# Editing a nanobody against an archaeal ACT domain protein

How does a binder hold a surface where a helix, a loop and a strand bring flexible charged side chains together with greasy ones? Burying the greasy groups can pay, but polar groups that lose their water need new partners. That is the problem posed by this site on an ACT domain-containing protein from a Micrarchaeota archaeon.

Target sequence: MDKVRKEKELVVVSENKVGVLHEISYRLSKAGINIDSIFAYVSDWEAVFRLVTTDHDTARRELIKIPYIKSIDSKEIVVIRMEDKPGSLANLMERLRRLNVDIETTYIIYRDGKYTDVALQPSEISADALLNLLKNNLK

Starting nanobody: EVQLVESGGGLVQTGDSLRLSCAASGSNIDKDAVAWFRQAPGKQRELVARVDDDGTISYADFAKVRFTISRDTAKQTVYLQMSSLRPEDTAVYYCAVFGDERTYWGQGTQVTVSS

A model of the two together, with the target as the first chain:
């Protein structure tokens, strides 16, 4: 049985320089905050970090102190829990296709051998709208 | 709604001083971290100076001696005082305010330093 919820994601944009990820992880560690998921990439001249943490508000306050951060935004995302088995993601994507939902960003937050949590950020509709669609169409 | 408008840029000579201003509306700059960034042609936008929400000031290495960031909370304005300008300081200068949920940027003001 799937479980659908909203979560907050931090989107951190910084100068693209050596040591940014270390600084992020170090500050969160000092604040006693675990990173549930991190997804990092370079776009143009910038490093981009998407984080789901155990304490979003405290994480934001700590990371904003890093001087070379260019932006730090809070985004709402939808997280769906599904069985951690072959085909589960494909079934989810097929449902989204049938609902004509376009997903901008997706990544795995958590896996434990029984369940996997997948983050979804829709491109055209709000996180609330996606949440309601998934709840109304869960099996 | 937060809006930021930079001003004070222009064409100056090596060794000159300039003061950049960033007028903020819809924000509370005494509670939000504020910063100046710059972007030279072909380079990434880089930090110049920043004031944290607790008043702690940070400078990029190139700015530590020659530039001063300040804010006037009564006027809701952030300043960058630049002295001993060099051609390498030529860039578009942007002001940023780190709001509760997102970061706000101004449109930028051009500073050109001739040799």

All structures and binding effects here are predicted from modelled interfaces, not measured. Each design is compared with the parent, the best design so far. Edits are always in the nanobody, whose residues are numbered sequentially and whose binding loops are called CDRs.

## T103S

Q: Thr103 lies in CDR3 and has no assignable contacts, because the starting nanobody cannot be placed reliably on the target. Does T103S leave binding intact?

A: No, it is predicted to impair binding. Serine keeps the hydroxyl and drops a methyl group, but this design's position is also uncertain, so contacts offer no explanation.

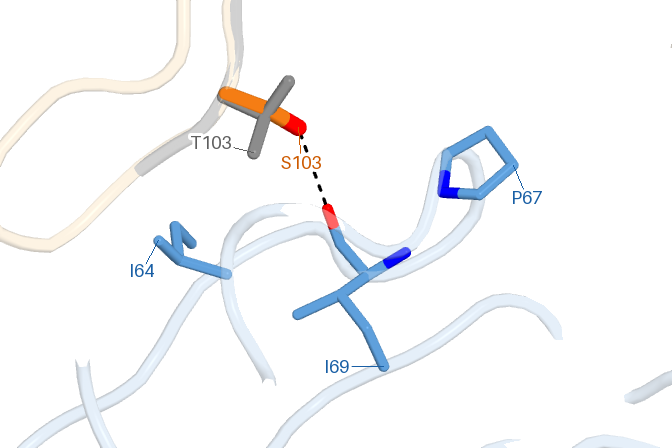
T103S is overlaid near target Ile64, Pro67 and Ile69, with the old side chain gray, the new one orange and target residues blue. Here and below, any dashes link polar atoms that lie close in one sampled model; some don't hold up in repeat predictions, and the text doesn't count them.

## R50Y and T103L

Q: Neither Arg50 in CDR2 nor Thr103 has a known partner. Does pairing R50Y with T103L undermine the parent?

A: Yes, predicted binding weakens. Both replacements are more hydrophobic, yet no dependable binding mode emerges.

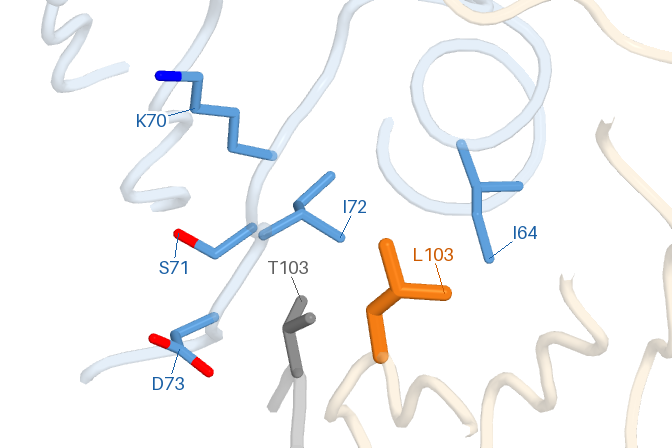
T103L is shown with target Ile64, Lys70, Ser71, Ile72 and Asp73.

## F98Q and D100K

Q: Phe98 and Asp100 are CDR3 residues with unresolved contacts. Would a design with F98Q and D100K lose grip?

A: Yes, its modelled grip loosens. An aromatic ring goes and a charge reverses, but with the interface still undefined, neither can be singled out.

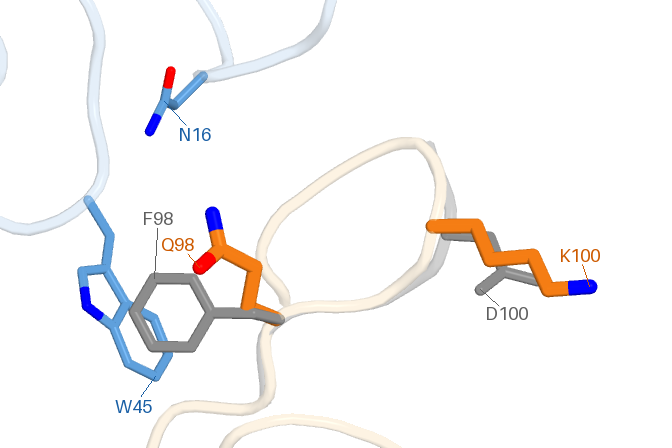
F98Q and D100K are overlaid near target Asn16 and Trp45.

## E101Y

Q: Glu101, also in CDR3, has no established contact. How does E101Y change binding?

A: It erodes predicted binding. Trading an acid for an aromatic ring does not settle the nanobody onto the target.

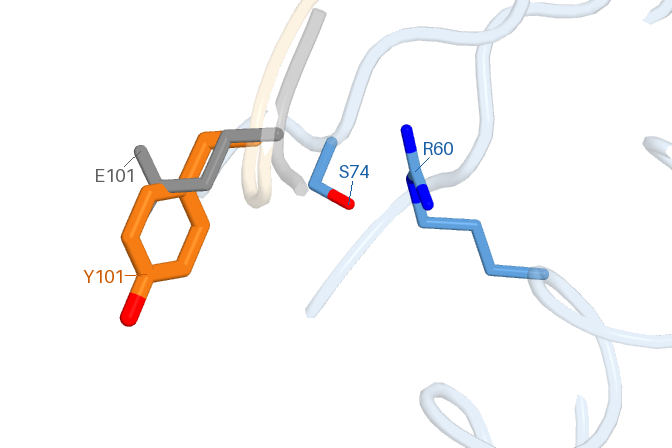
E101Y is shown with target Arg60 and Ser74.

## R50N and R102S

Q: Arg50 and CDR3's Arg102 have no identified partners. Is combining R50N and R102S favourable?

A: No, it is predicted to be unfavourable. Two positive charges disappear, and the placement remains too doubtful to show why that might matter.

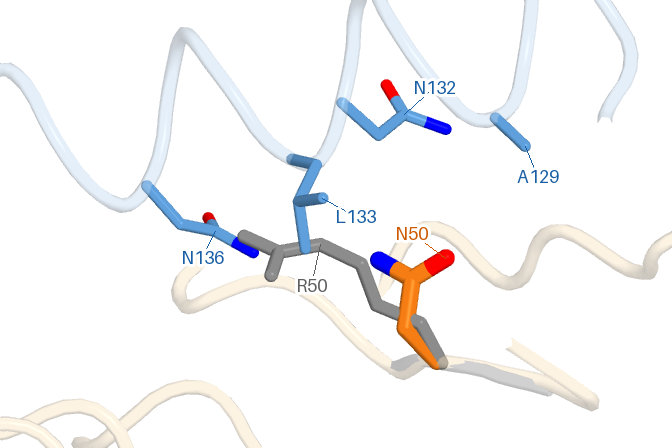
R50N is overlaid near target Ala129, Asn132, Leu133 and Asn136.

## R50P and G99A

Q: Like Arg50, Gly99 in CDR3 has no defined contacts. Do R50P and G99A leave binding intact?

A: No, computed binding suffers. Both edits restrict the backbone, a possible cost that the uncertain model cannot confirm.

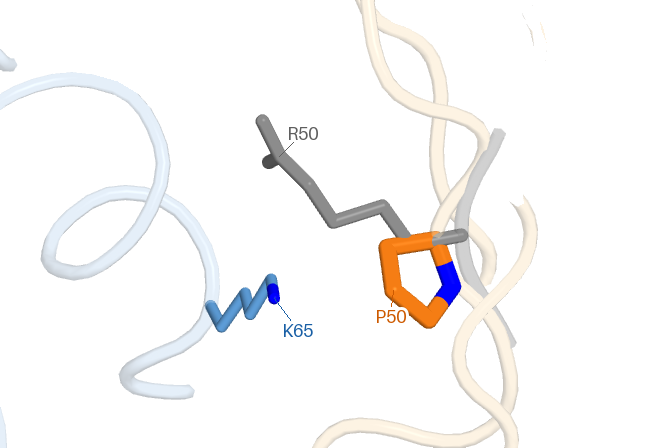
R50P is overlaid near target Lys65.

## R50L

Q: Arg50, its partners still unknown, now changes alone. Does R50L undermine the parent?

A: Yes, the prediction is weaker, again with no trustworthy interface. Every design replacing Arg50 has fallen behind, which suggests that its long hydrogen-bonding side chain is useful.

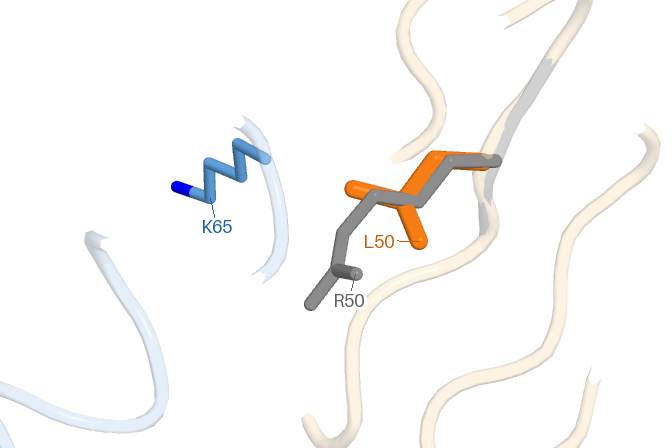
R50L is overlaid near target Lys65.

## R102H and T103V

Q: What Arg102 and Thr103 touch is unclear. Would R102H with T103V lose grip?

A: Yes, the expected grip is looser. Valine mimics threonine's shape without its hydroxyl, and histidine is shorter than arginine, but no reliable contacts separate their effects.

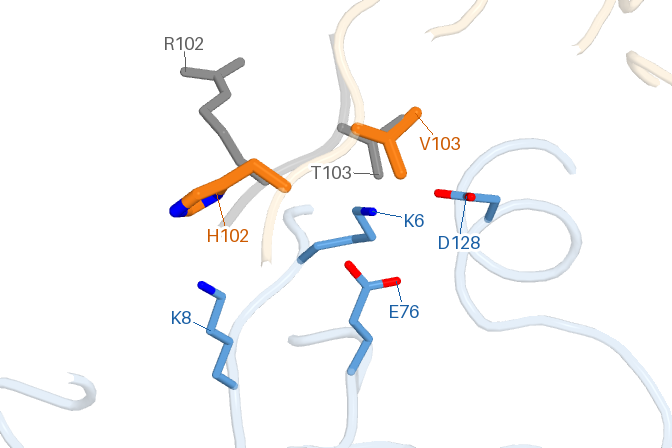
T103V and R102H are overlaid near target Lys6, Lys8, Glu76 and Asp128.

## F98Y

Q: Phe98 has no assignable partner either. How does adding a hydroxyl through F98Y change binding?

A: It greatly boosts predicted binding, and this design becomes the parent. The nanobody now takes a definite position. Tyr98 rests against target Ile64 and Ile72 and hydrogen-bonds to the backbone of target Lys70. The ring probably covers the greasy patch while the hydroxyl fixes its orientation.

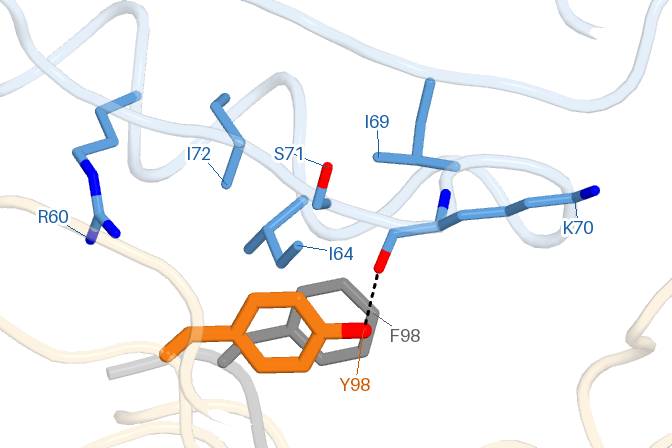
F98Y is shown with target Arg60, Ile64, Ile69, Lys70, Ser71 and Ile72.

## G99M and R102F

Q: The backbone of Gly99 hydrogen-bonds to target Arg60, while Arg102 only grazes target Arg60, Ile72 and Asp73. Are G99M and R102F favourable?

A: No, the pair is predicted to be very unfavourable, and the defined placement is lost. Two bulky hydrophobic groups may suit this charged area poorly, though either could be responsible.

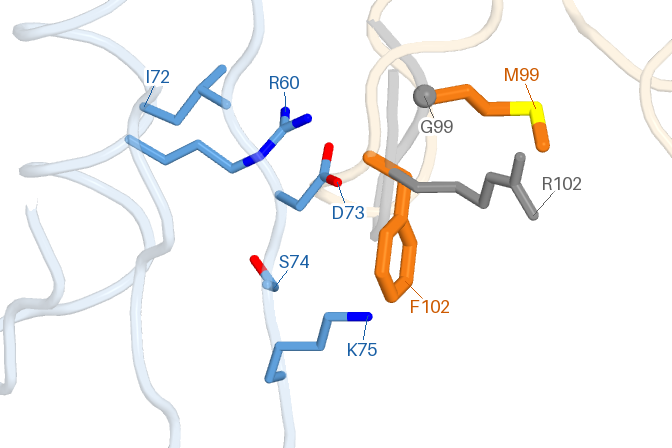
R102F and G99M are overlaid near target Arg60, Ile72, Asp73, Ser74 and Lys75.

## G99E

Q: Gly99 holds target Arg60 through its backbone. Does G99E alone leave binding intact?

A: No, it severely impairs modelled binding, and the nanobody's position becomes uncertain. An acid near arginine looks attractive, but glutamate's long side chain may not fit this part of the loop.

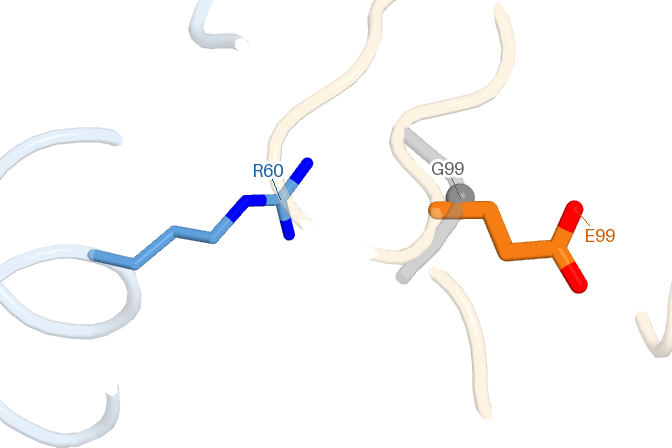
G99E is overlaid near target Arg60.

## D53G and G99D

Q: Asp53 in CDR2 brushes target Arg61, and Gly99 has its backbone bond to target Arg60. Do D53G and G99D undermine the parent?

A: No, predicted binding improves, and both edits carry forward. Gly53 makes no lasting contact. Asp99 keeps the backbone bond to Arg60, and the backbone of nanobody Arg102 gains one too. Aspartate, shorter than glutamate or methionine, may help shape the loop around Arg60, although D53G could also explain the gain.

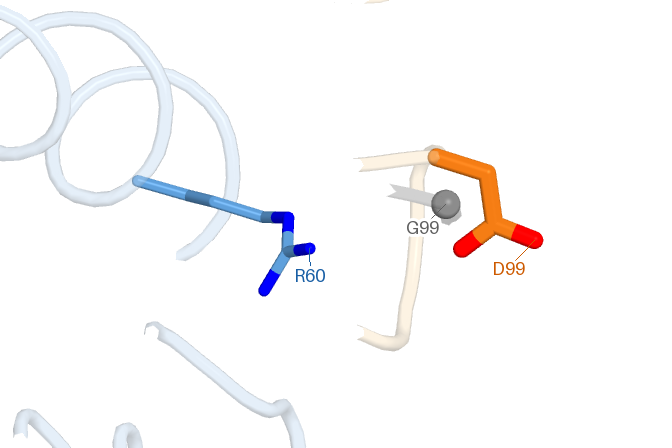
G99D is shown with target Arg60.

## T56D and S58I

Q: In CDR2, Thr56 has no persistent contact and Ser58 just skims target Lys65. Would T56D with S58I lose grip?

A: No, the computed grip tightens, giving a new parent. Asp56 stays clear of the target, while Ile58 nestles against target Lys65 and Pro67. Lysine's hydrocarbon stem and proline's ring suit a greasy neighbour, so Ile58 is the likelier contributor, but it is not tested alone.

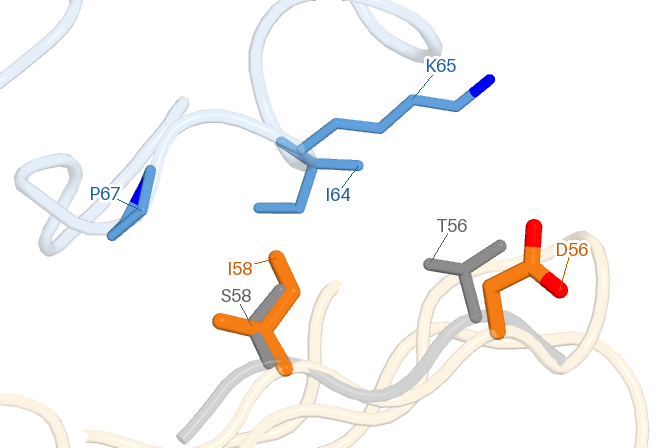
S58I and T56D are shown with target Ile64, Lys65 and Pro67.

## E101Q and T103R

Q: Glu101 forms a backbone-to-backbone hydrogen bond with target Ser74. Thr103 sits against target Ser71, bonds to the backbone of Ile72, and bonds to Asp73 through both backbone and side chain. How do E101Q and T103R change binding?

A: They sharply erode predicted binding, leaving no dependable interface. Arginine probably cannot reproduce threonine's compact network along the target strand, though losing the charge of Glu101 may also matter.

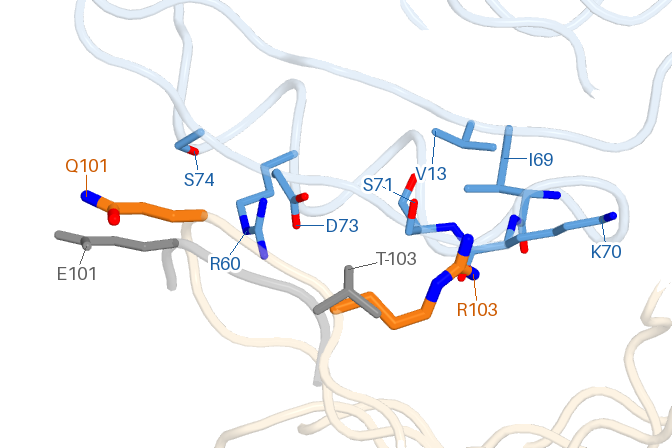
T103R and E101Q are overlaid near target Val13, Arg60, Ile69, Lys70, Ser71, Asp73 and Ser74.

## Y98E

Q: In this parent, Tyr98 covers target Ile64 and bonds to the backbone of target Lys70. Is Y98E favourable?

A: No, it is expected to be strongly unfavourable, and the binding mode dissolves. Glutamate lacks the ring and normally cannot donate a hydrogen bond, so it likely fails at both of tyrosine's jobs.

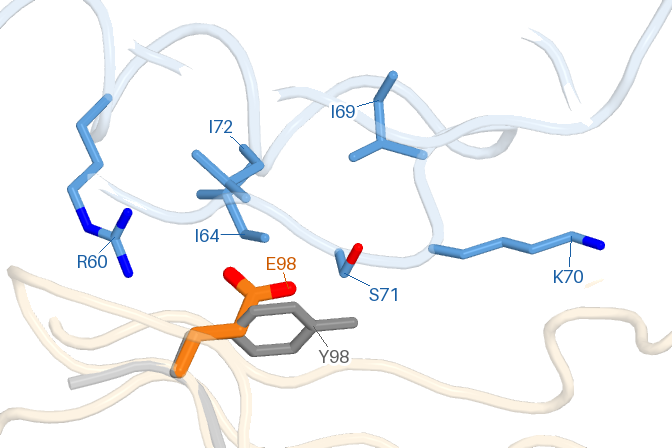
Y98E is overlaid near target Arg60, Ile64, Ile69, Lys70, Ser71 and Ile72.

## Y98W and D100S

Q: Tyr98 engages target Ile64 and Lys70, and the backbone of Asp100 bonds to target Arg60. Do Y98W and D100S leave binding intact?

A: No, predicted binding falls steeply. Trp98 still lies against Ile64 but lacks the bond to Lys70. Ser100 keeps the backbone bond, and nanobody Gln44 gains a hydrogen bond to Lys70. As with phenylalanine, a ring without the hydroxyl seems insufficient, although removing the acid near Arg60 may add to the loss.

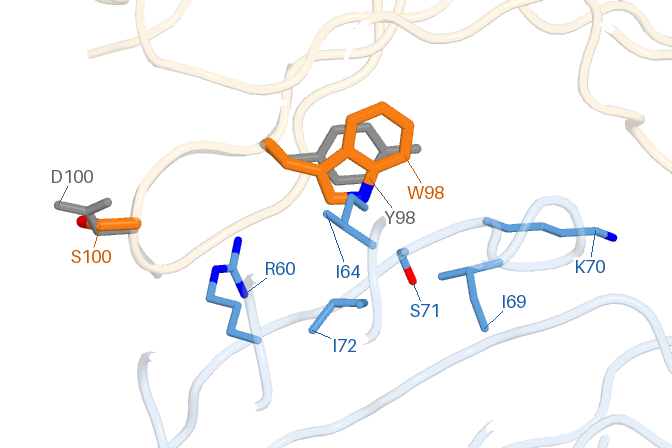
Y98W and D100S are shown with target Arg60, Ile64, Ile69, Lys70, Ser71 and Ile72.

## I58M and Y98Q

Q: Ile58 leans on target Lys65 and Pro67, and Tyr98 on target Ile64, with its bond to Lys70. Do I58M and Y98Q undermine the parent?

A: Yes, modelled binding is far weaker and the placement unreliable. Glutamine can donate a hydrogen bond but probably lacks tyrosine's reach and greasy face. The share due to methionine is unknown.

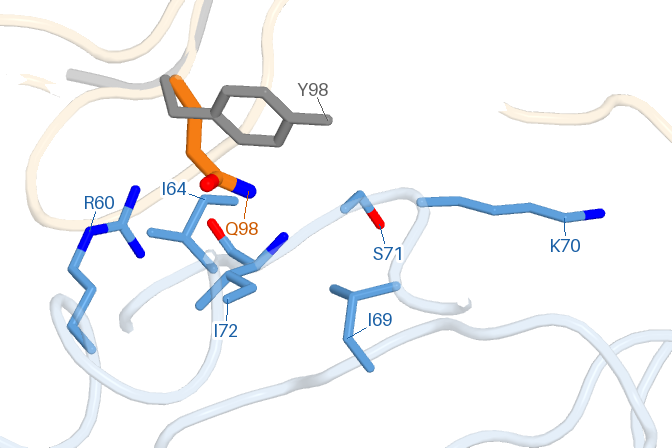
Y98Q is overlaid near target Arg60, Ile64, Ile69, Lys70, Ser71 and Ile72.

## D52K

Q: Asp52 in CDR2 lies against target Lys65. Would D52K lose grip?

A: Yes, its predicted grip loosens. Lys52 still touches Lys65, but nanobody Asp54 loses its salt bridge to that residue, and Ile58 loses contact with it too. Repulsion between the lysines plausibly pushes Lys65 away from its partners.

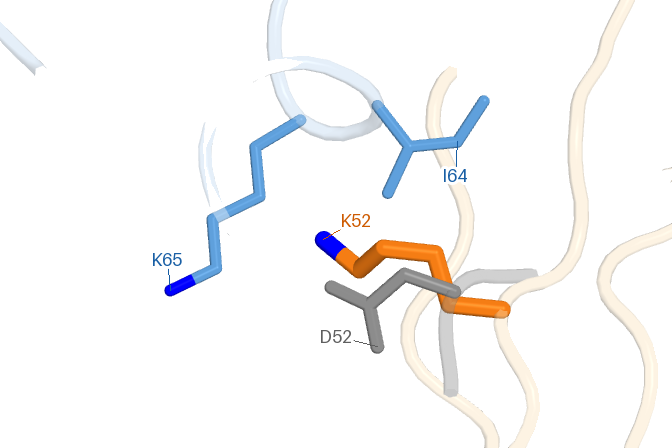
D52K is shown with target Ile64 and Lys65.

## What this target wants

The best design carries D53G, T56D, S58I, F98Y and G99D. It has a confidently modelled interface and is predicted to bind far better than the start.

Final nanobody: EVQLVESGGGLVQTGDSLRLSCAASGSNIDKDAVAWFRQAPGKQRELVARVDGDGDIIYADFAKVRFTISRDTAKQTVYLQMSSLRPEDTAVYYCAVYDDERTYWGQGTQVTVSS

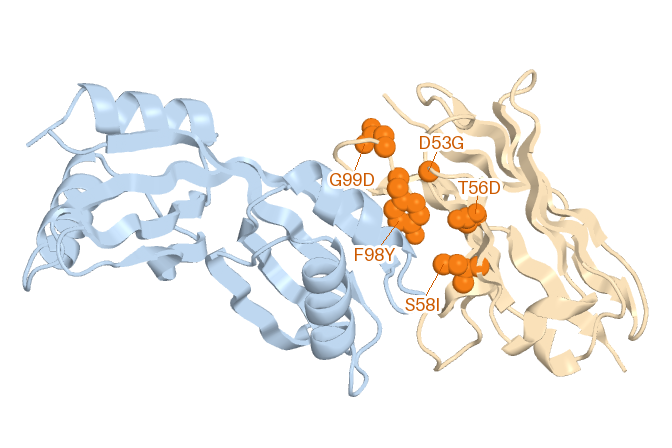
The final complex shows the target in pale blue, the nanobody in pale orange and the changed side chains as orange spheres.

Above all, the predictions favour tyrosine at nanobody position 98, with a ring for target Ile64 and a hydroxyl for the Lys70 backbone. Along the rest of CDR3, backbones at 99, 100 and 102 hold target Arg60, the backbone at 101 pairs with Ser74, and small, polar Thr103 fits Ser71 to Asp73.

In CDR2, they favour keeping Arg50, which bonds to the backbones of target Ile64, Ile66 and Ile69. Target Lys65 suits acids at 52 and 54 and a hydrophobic residue at 58. The nanobody framework contributes too, though it was not varied: Phe37, Trp105 and the Arg45 backbone meet target Lys70, and Leu47 meets Pro67.

The predictions argue against replacing Tyr98, putting long side chains at 99, or placing a positive charge at 52. More tentatively, they also discourage bulk at 103.